A loop valine on bacterial plastocyanin, the target here, sits amid aromatic side chains of a designed nanobody. Neighbouring target loops add a mixture of hydrophobic surfaces and hydrogen-bonding groups.

Target sequence: MQFHPLLVAGAVVLASLPAAAAEHVLAQKGKAFSVKKLQVKVGDTVKFVNEDPFAHNVFSLSDAKSFDLGSFGQGGSKTVTLDKPGTVEVECAVHPDMRMVIEVGK

Starting nanobody: EVQLLESGGGEVQPGGSLRLSCAASGFLLSESTNSWYRQAPGKQREWVSTIFADGNTYYAESVKGRFTISRDNAKNTLYLQMSSLRAEDTAVYYCATTVPFPIPDFRIVERYWGQGTLVTVKP

This is the structural model for those sequences.
């Protein structure tokens, strides 16, 4: 008695959809950003997660994106949307050597 | 118009104390990040202390335990209480703030500086 073969009909190779905006997650740990440089596209978000036992800040005065997200403690996070191409220099207002760069492409 | 006006600088003996004030107008300090910087003759401007909108405070290692940043929201004034002053604290002290300006459908953050107030610690 032959049991019916389980053919998964409709194994459709999905056509590539237009890429959705991505979320990039970075850590702040050891008074440093987890990367020094990040490449993103317009519409992407970046989430900064504080993994240190003390507060951090993230801010930028760059023309492509300016922001100051205030302070946040251990386990807290802040998010910024990159909506314009260009270079975004990100700093922490209370740790002067904490810097990174986000390069925003089309 | 945004303005920051420092006062309270002067000459002091080593070990002495001063309180600097920074009166703000045109925006609320309580809604911004407020900092003190200083610049000694021939040196680059250096960060001293920051108070955030939520009231949390932070200090450069060189001033921890000697300087206290505070804010009086009712007077819209930022303070720096300096004690145990040393010759190396001699500098022009600047208040600085990052001020969010809501524009319809777009927000801009700008940094503003005061004109500075001179602190001289005598040898």
């Amino acid at each position: 008695m032959q049991f019916h073969p389980l053919l998964v009909a409709g194994a459709v190779v999905l056509a590539s959809l237009p890429a959705a905006a991505a979320e990039h997650v970075l850590a702040q740990k050891g008074k440093a950003f987890s990367v020094k440089k990040l490449q993103v596209k317009v519409g992407d978000t970046v989430k900064f997660v504080n993994e240190d036992p003390f507060a951090h800040n993230v801010f930028s005065l760059s023309d492509a994106k300016s922001f100051d997200l205030g302070s946040f403690g251990q386990g807290g996070s802040k998010t910024v949307t990159l909506d314009k191409p260009g270079t975004v220099e990100v700093e922490c207002a209370v740790h002067p050597d904490m810097r990174m760069v986000i390069e925003v492409g089309k | 118009e945004v303005q920051l006006l420092e006062s309270g600088g002067g000459e002091v003996q080593p070990g002495g104390s001063l309180r600097l004030s920074c009166a703000a107008s045109g925006f609320l300090l309580s809604e911004s990040t407020n900092s003190w910087y200083r610049q000694a003759p021939g040196k680059q401007r250096e960060w001293v202390s920051t108070i955030f909108a939520d009231g949390n405070t932070y200090y450069a290692e060189s001033v921890k335990g000697r300087f206290t940043i505070s804010r009086d929201n009712a007077k819209n004034t930022l303070y720096l209480q300096m004690s145990s002053l040393r010759a190396e604290d001699t500098a022009v002290y600047y208040c600085a703030t990052t001020v969010p300006f809501p524009i319809p459908d777009f927000r801009i953050v700008e940094r503003y500086w005061g004109q500075g107030t001179l602190v001289t610690v005598k040898p």

All structures are computed, and every outcome comes from comparing modelled interfaces rather than from measurement. Numbering runs sequentially along each chain, without an antibody scheme.

At the start, binder Trp47, Thr50, Phe52 and Tyr58 surround that valine, target Val94. CDR2 also reaches target Ser71, CDR1 meets target Asp68, and CDR3 covers target Phe59, Leu61 and Ser66 through Asp68. All edits are in the binder, and each mutant is compared with its parent, the best design so far.

## Mutant 1: positions 98 and 111

What does p.Thr98Leu/p.Arg111Lys do in CDR3?

It is expected to enhance affinity greatly, and both edits are carried forward. Binder position 98 trades a hydrogen bond with target Asp68 for hydrophobic contact with target Phe59. Binder Arg111 lies against target Phe59 and Leu61, whereas lysine keeps only Leu61. Leucine may be the better partner for the aromatic ring, but neither edit is tested alone.

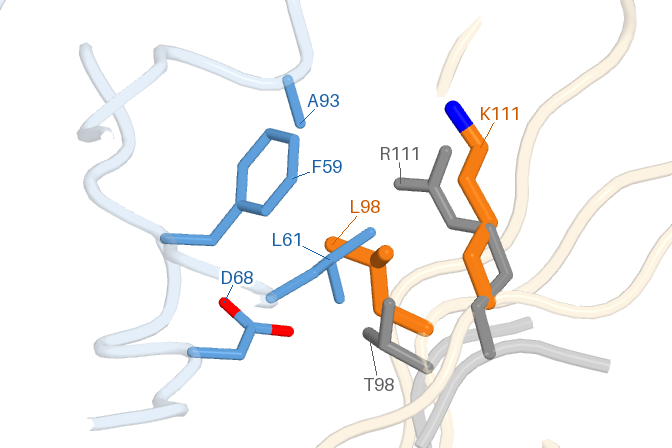
The p.Thr98Leu/p.Arg111Lys edits, with old side chains gray, new ones orange, and target Phe59, Leu61, Asp68 and Ala93 blue. Each close-up shows one of several predicted models, with close polar atoms joined by dashes; some don't hold up in repeat predictions, and the text doesn't count them.

## Mutant 2: positions 56 and 111

How does p.Asn56Asp/p.Lys111Ile fare?

This mutant is predicted to bind much worse. Binder position 56 still grazes target Ser71, and 111 still rests on target Leu61, so the contacts do not explain the loss. Both edits make the binder more negative, which might contribute.

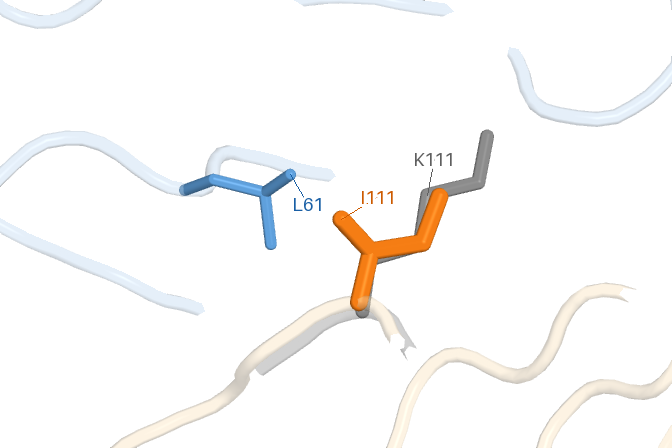
The p.Lys111Ile edit beside target Leu61.

## Mutant 3: position 50

What follows from p.Thr50Met in CDR2?

The edit is predicted to be severely damaging. The parent's threonine sits against target Val94, while the mutant cannot be placed reliably on the target. Methionine may be too long for a space that suits a short, branched side chain.

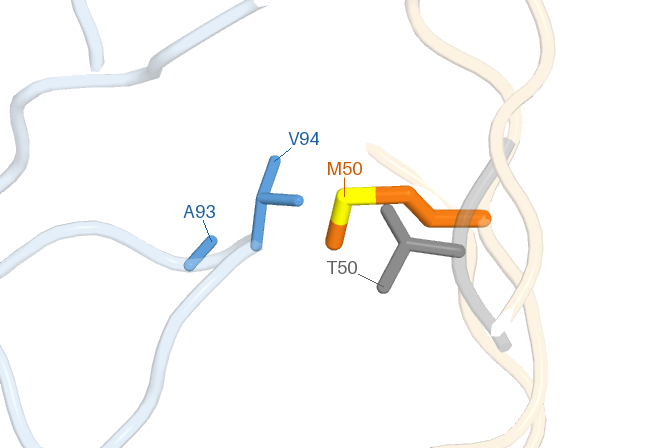
The p.Thr50Met edit near target Ala93 and Val94.

## Mutant 4: positions 33 and 109

How does p.Thr33Pro/p.Val109Tyr compare with the parent?

It is expected to reduce affinity sharply. Binder Thr33 hydrogen-bonds to target Asp68, while binder Val109 makes a backbone hydrogen bond to target Ser66 and lies along Ser66, Phe67 and Asp68. The mutant's placement is uncertain. Proline lacks threonine's hydroxyl and tyrosine adds bulk, so either or both could be responsible.

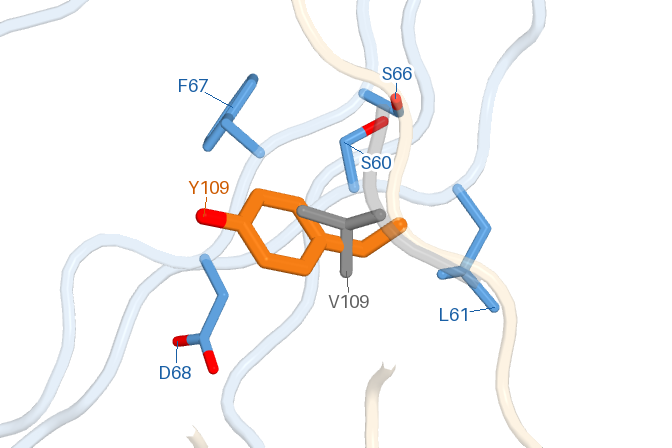
The p.Val109Tyr edit, overlaid on the parent's pose, with target Ser66, Phe67 and Asp68.

## Mutant 5: position 58

What happens when p.Tyr58Ala removes a ring from CDR2?

The mutant is predicted to bind better and becomes the parent. Tyrosine touches target Ala55 and Val94, and alanine retains only Val94. A methyl group seems sufficient here, and the ring may crowd the site, although the contacts alone do not explain the gain.

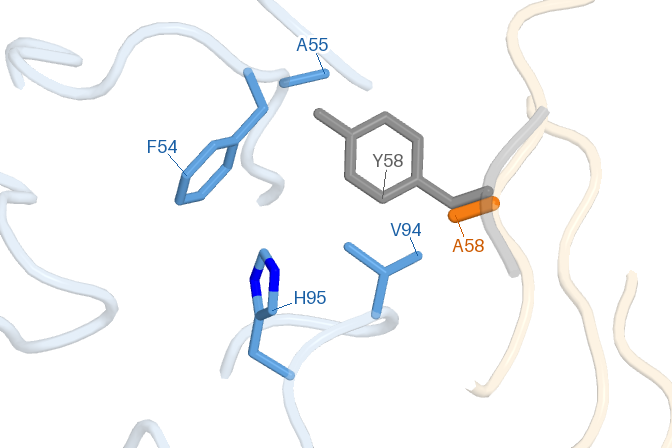
The p.Tyr58Ala edit with target Phe54, Ala55, Val94 and His95.

## Mutant 6: position 52

What happens when p.Phe52Ile removes another CDR2 ring?

Binding is predicted to be far worse. Phenylalanine spans target Asn57, Gly70, Ser71, Ala93 and Val94, but with isoleucine no dependable arrangement emerges. The broad, flat ring probably bridges these loops in a way that a branched aliphatic group cannot.

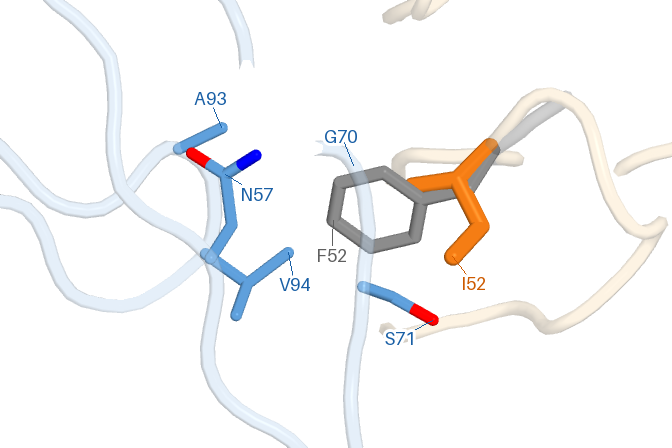
The p.Phe52Ile edit, overlaid on the parent's pose, among target Asn57, Gly70, Ser71, Ala93 and Val94.

## Mutant 7: position 50

What is the effect of p.Thr50Trp?

It is expected to reduce affinity greatly. Threonine's contact with target Val94 gives way to a complex too uncertain to interpret. As with methionine, lack of room is a plausible cause.

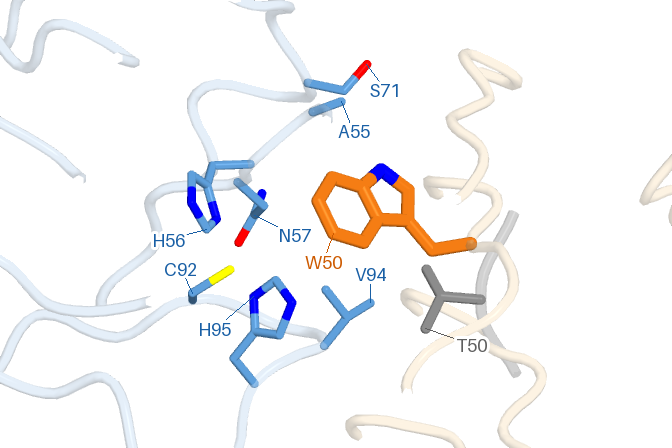
The p.Thr50Trp edit with target residues including Asn57, Val94 and His95.

## Mutant 8: position 54

Does p.Asp54Asn, an acid-to-amide swap in CDR2, matter?

Yes, it is predicted to be highly damaging. Aspartate's hydrogen bond to target Ser71 fades to a glancing contact, while binder Asn56 settles against that serine. The charged carboxylate is probably the better hydrogen-bond acceptor here, despite the similar shapes.

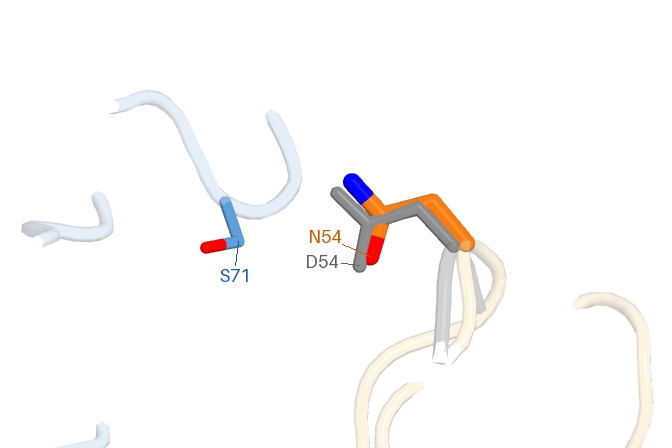
The p.Asp54Asn edit beside target Ser71.

## Mutant 9: position 56

What comes of p.Asn56Phe in the same loop?

It is predicted to be tolerated, with about the same affinity, so the parent stays. In this parent, asparagine hydrogen-bonds to target Ser71, whereas phenylalanine leans on target Ala55 and Ser71. The added packing may offset the lost polar bond.

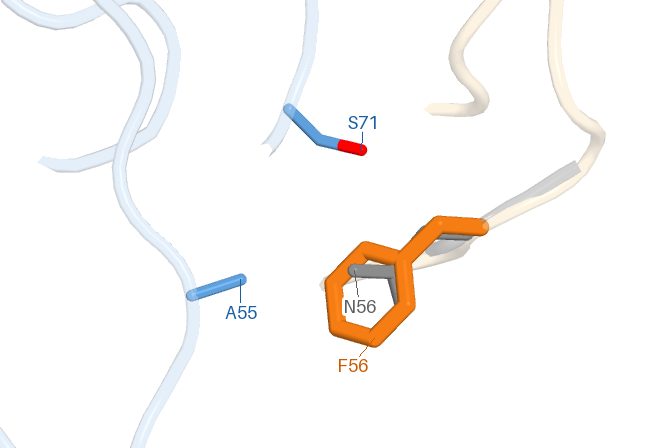
The p.Asn56Phe edit with target Ala55 and Ser71.

## Mutant 10: position 52

How does the interface respond to p.Phe52Leu?

The mutant is predicted to bind much worse. Leucine keeps target Asn57, Ser71 and Val94 but loses Gly70 and Ala93. Binder Thr50 now touches target Ala93 and hydrogen-bonds to its backbone, and binder Leu98 reaches target Leu61, yet these gains do not compensate. Together with isoleucine, this suggests that hydrophobicity cannot replace the ring's reach.

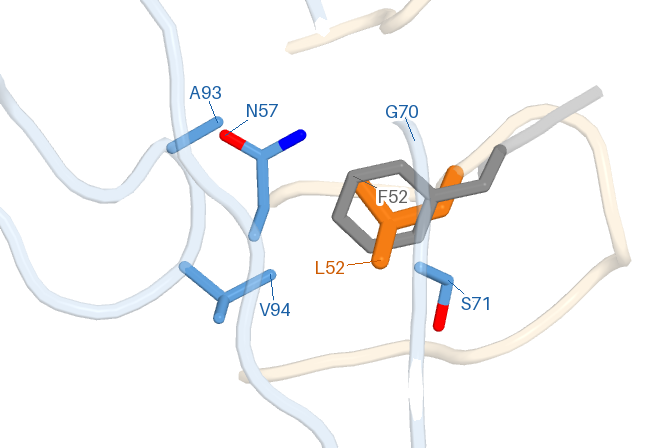
The p.Phe52Leu edit among target Asn57, Gly70, Ser71, Ala93 and Val94.

## Mutant 11: positions 50 and 108

Where does p.Thr50Lys/p.Ile108Phe leave the design?

A steep reduction in affinity is expected. In the parent, Thr50 meets target Val94 and Ile108 only brushes target Ser66. The mutant has no trustworthy binding geometry. A long, charged lysine beside valine fits the crowding explanation, though the phenylalanine may contribute too.

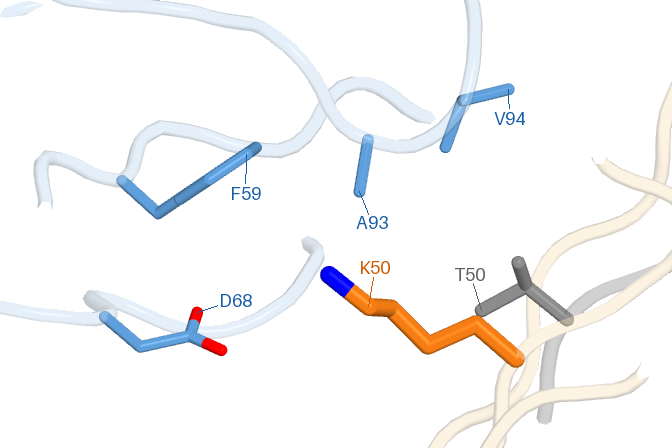
The p.Thr50Lys edit with target Phe59, Asp68, Ala93 and Val94.

## Mutant 12: position 111

What does p.Lys111Tyr bring to CDR3?

This mutant is predicted to bind worse. Tyrosine keeps lysine's contact with target Leu61 and adds Phe59, so wider contact does not account for the result. Losing a flexible, positive side chain may be the cost, which would also fit the earlier isoleucine mutant.

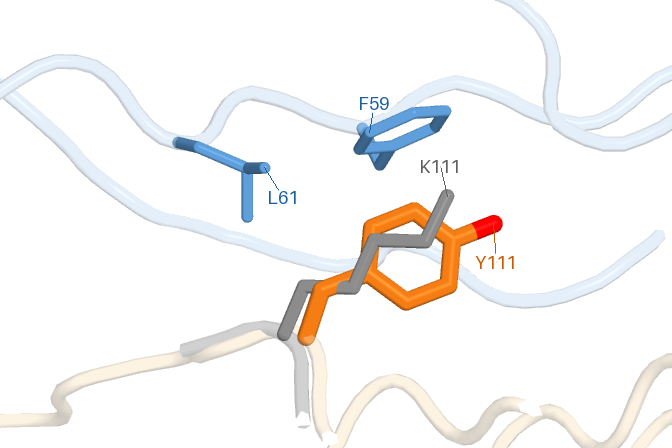
The p.Lys111Tyr edit beside target Phe59 and Leu61.

## Mutant 13: position 109

What results when p.Val109Gly removes a CDR3 side chain?

The edit is predicted to be very damaging. Valine lies along target Ser66, Phe67 and Asp68, and without it the binder's position is unresolved. Glycine could in principle keep the backbone hydrogen bond to Ser66, so lost packing or added flexibility is the likelier cause.

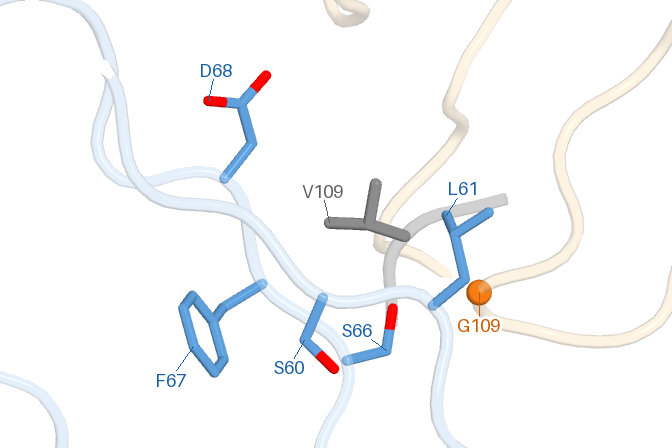
The p.Val109Gly edit with target Ser60, Leu61, Ser66, Phe67 and Asp68.

## Mutant 14: positions 54 and 109

How do the hydroxyls of p.Asp54Ser/p.Val109Thr affect binding?

The pair is expected to reduce affinity substantially. The parent's Asp54 bond to target Ser71 and Val109 contacts with target Ser66 through Asp68 cannot be traced in the poorly defined mutant complex. Serine drops a charge, and threonine adds polarity while keeping valine's shape. Their effects cannot be separated.

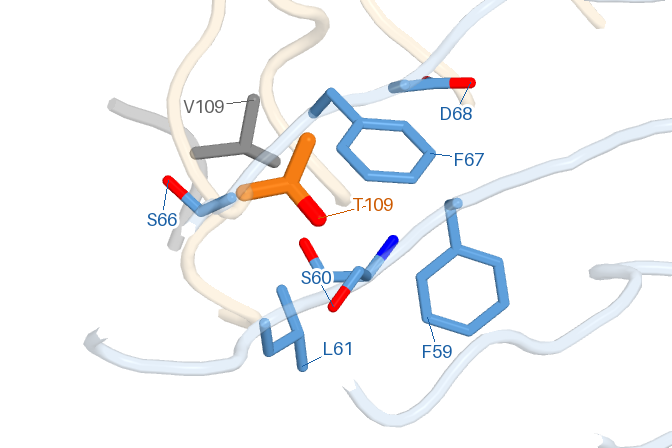
The p.Val109Thr edit, overlaid on the parent's pose, with target Ser66, Phe67 and Asp68.

## Mutant 15: position 106

What results when p.Phe106Gly removes a different CDR3 side chain?

The edit is predicted to be advantageous and joins the parent. Neither residue contacts the target consistently, so the interface offers no direct explanation. Glycine might let the loop bend more comfortably.

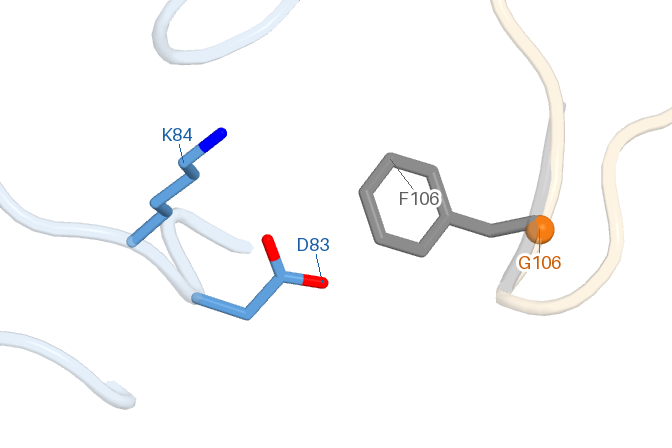
The p.Phe106Gly edit, with target Asp83 and Lys84 in view.

## Mutant 16: position 98

How does p.Leu98Trp fare?

It is predicted to bind far worse. Leucine rests against target Phe59, whereas tryptophan leaves the docking in doubt. The large indole probably exceeds the space available there.

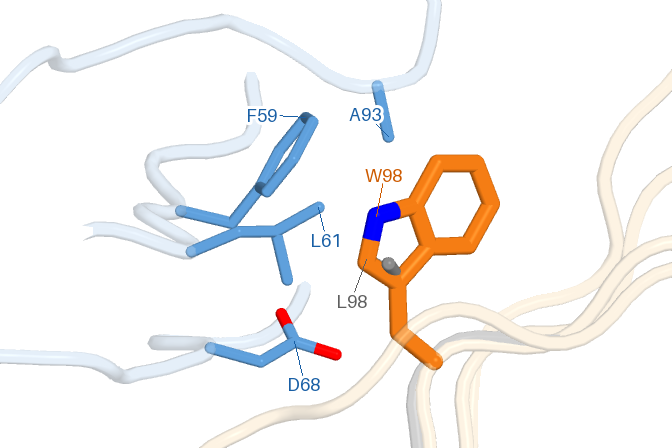
The p.Leu98Trp edit, overlaid on the parent's pose, with target Phe59, Leu61, Asp68 and Ala93.

## Mutant 17: positions 33 and 52

What is the effect of p.Thr33Tyr/p.Phe52Gln?

The combination is predicted to be severely damaging. In the parent, Thr33 bonds to target Asp68 and Phe52 bridges the loops around target Asn57, Ser71 and Val94. The mutant yields no reliable complex. Losing the ring fits the other results at position 52, but tyrosine's bulk could also interfere.

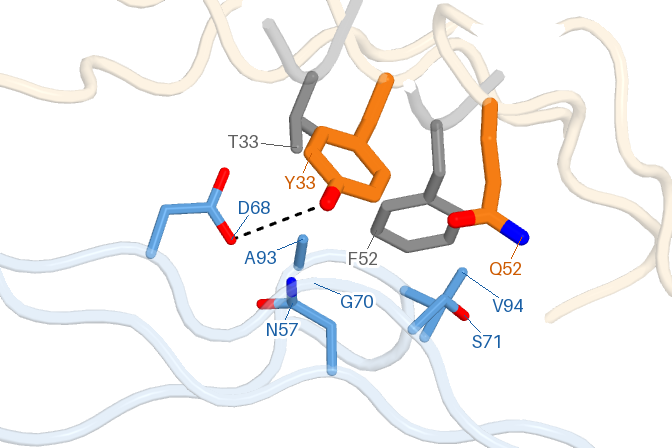
The p.Thr33Tyr/p.Phe52Gln edits with target residues including Asn57, Asp68, Ser71 and Val94.

## The resulting design

The best design overall is mutant 15, which carries p.Tyr58Ala/p.Thr98Leu/p.Phe106Gly/p.Arg111Lys. Its interface is modelled with confidence, and it is predicted to bind far better than the start.

Final sequence: EVQLLESGGGEVQPGGSLRLSCAASGFLLSESTNSWYRQAPGKQREWVSTIFADGNTAYAESVKGRFTISRDNAKNTLYLQMSSLRAEDTAVYYCATLVPFPIPDGRIVEKYWGQGTLVTVKP

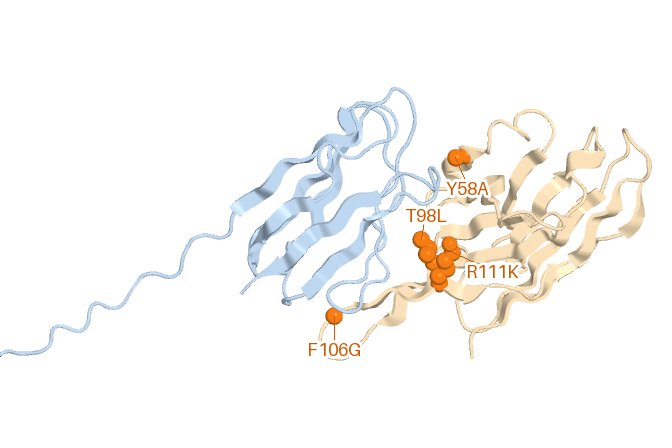
The whole final complex, with the target pale blue, the binder pale orange and side chains that differ from the start as orange spheres.

Around target Val94, the predictions favor a binder with an aromatic Phe52, a compact Thr50 and a small Ala58. Framework Trp47 also touches target Val94 and Pro96, but is never varied. Along target Phe59, Leu61 and Ser66 through Asp68, they favor moderately sized hydrophobic Leu98 and Val109 with a flexible, positive Lys111. Glycine is preferred to phenylalanine at binder position 106.

The favored polar contacts join binder Thr33 to target Asp68, though Thr33 is never edited alone, and CDR2 to target Ser71. Binder Asp54 is preferred to asparagine, even though in the final model the bond to Ser71 comes from binder Asn56, a position that also accepts phenylalanine.

In the binder, the predictions argue against larger residues at 50, tryptophan at 98, aliphatic replacements at 52, glycine at 109 and loss of the charge at 54 or 111.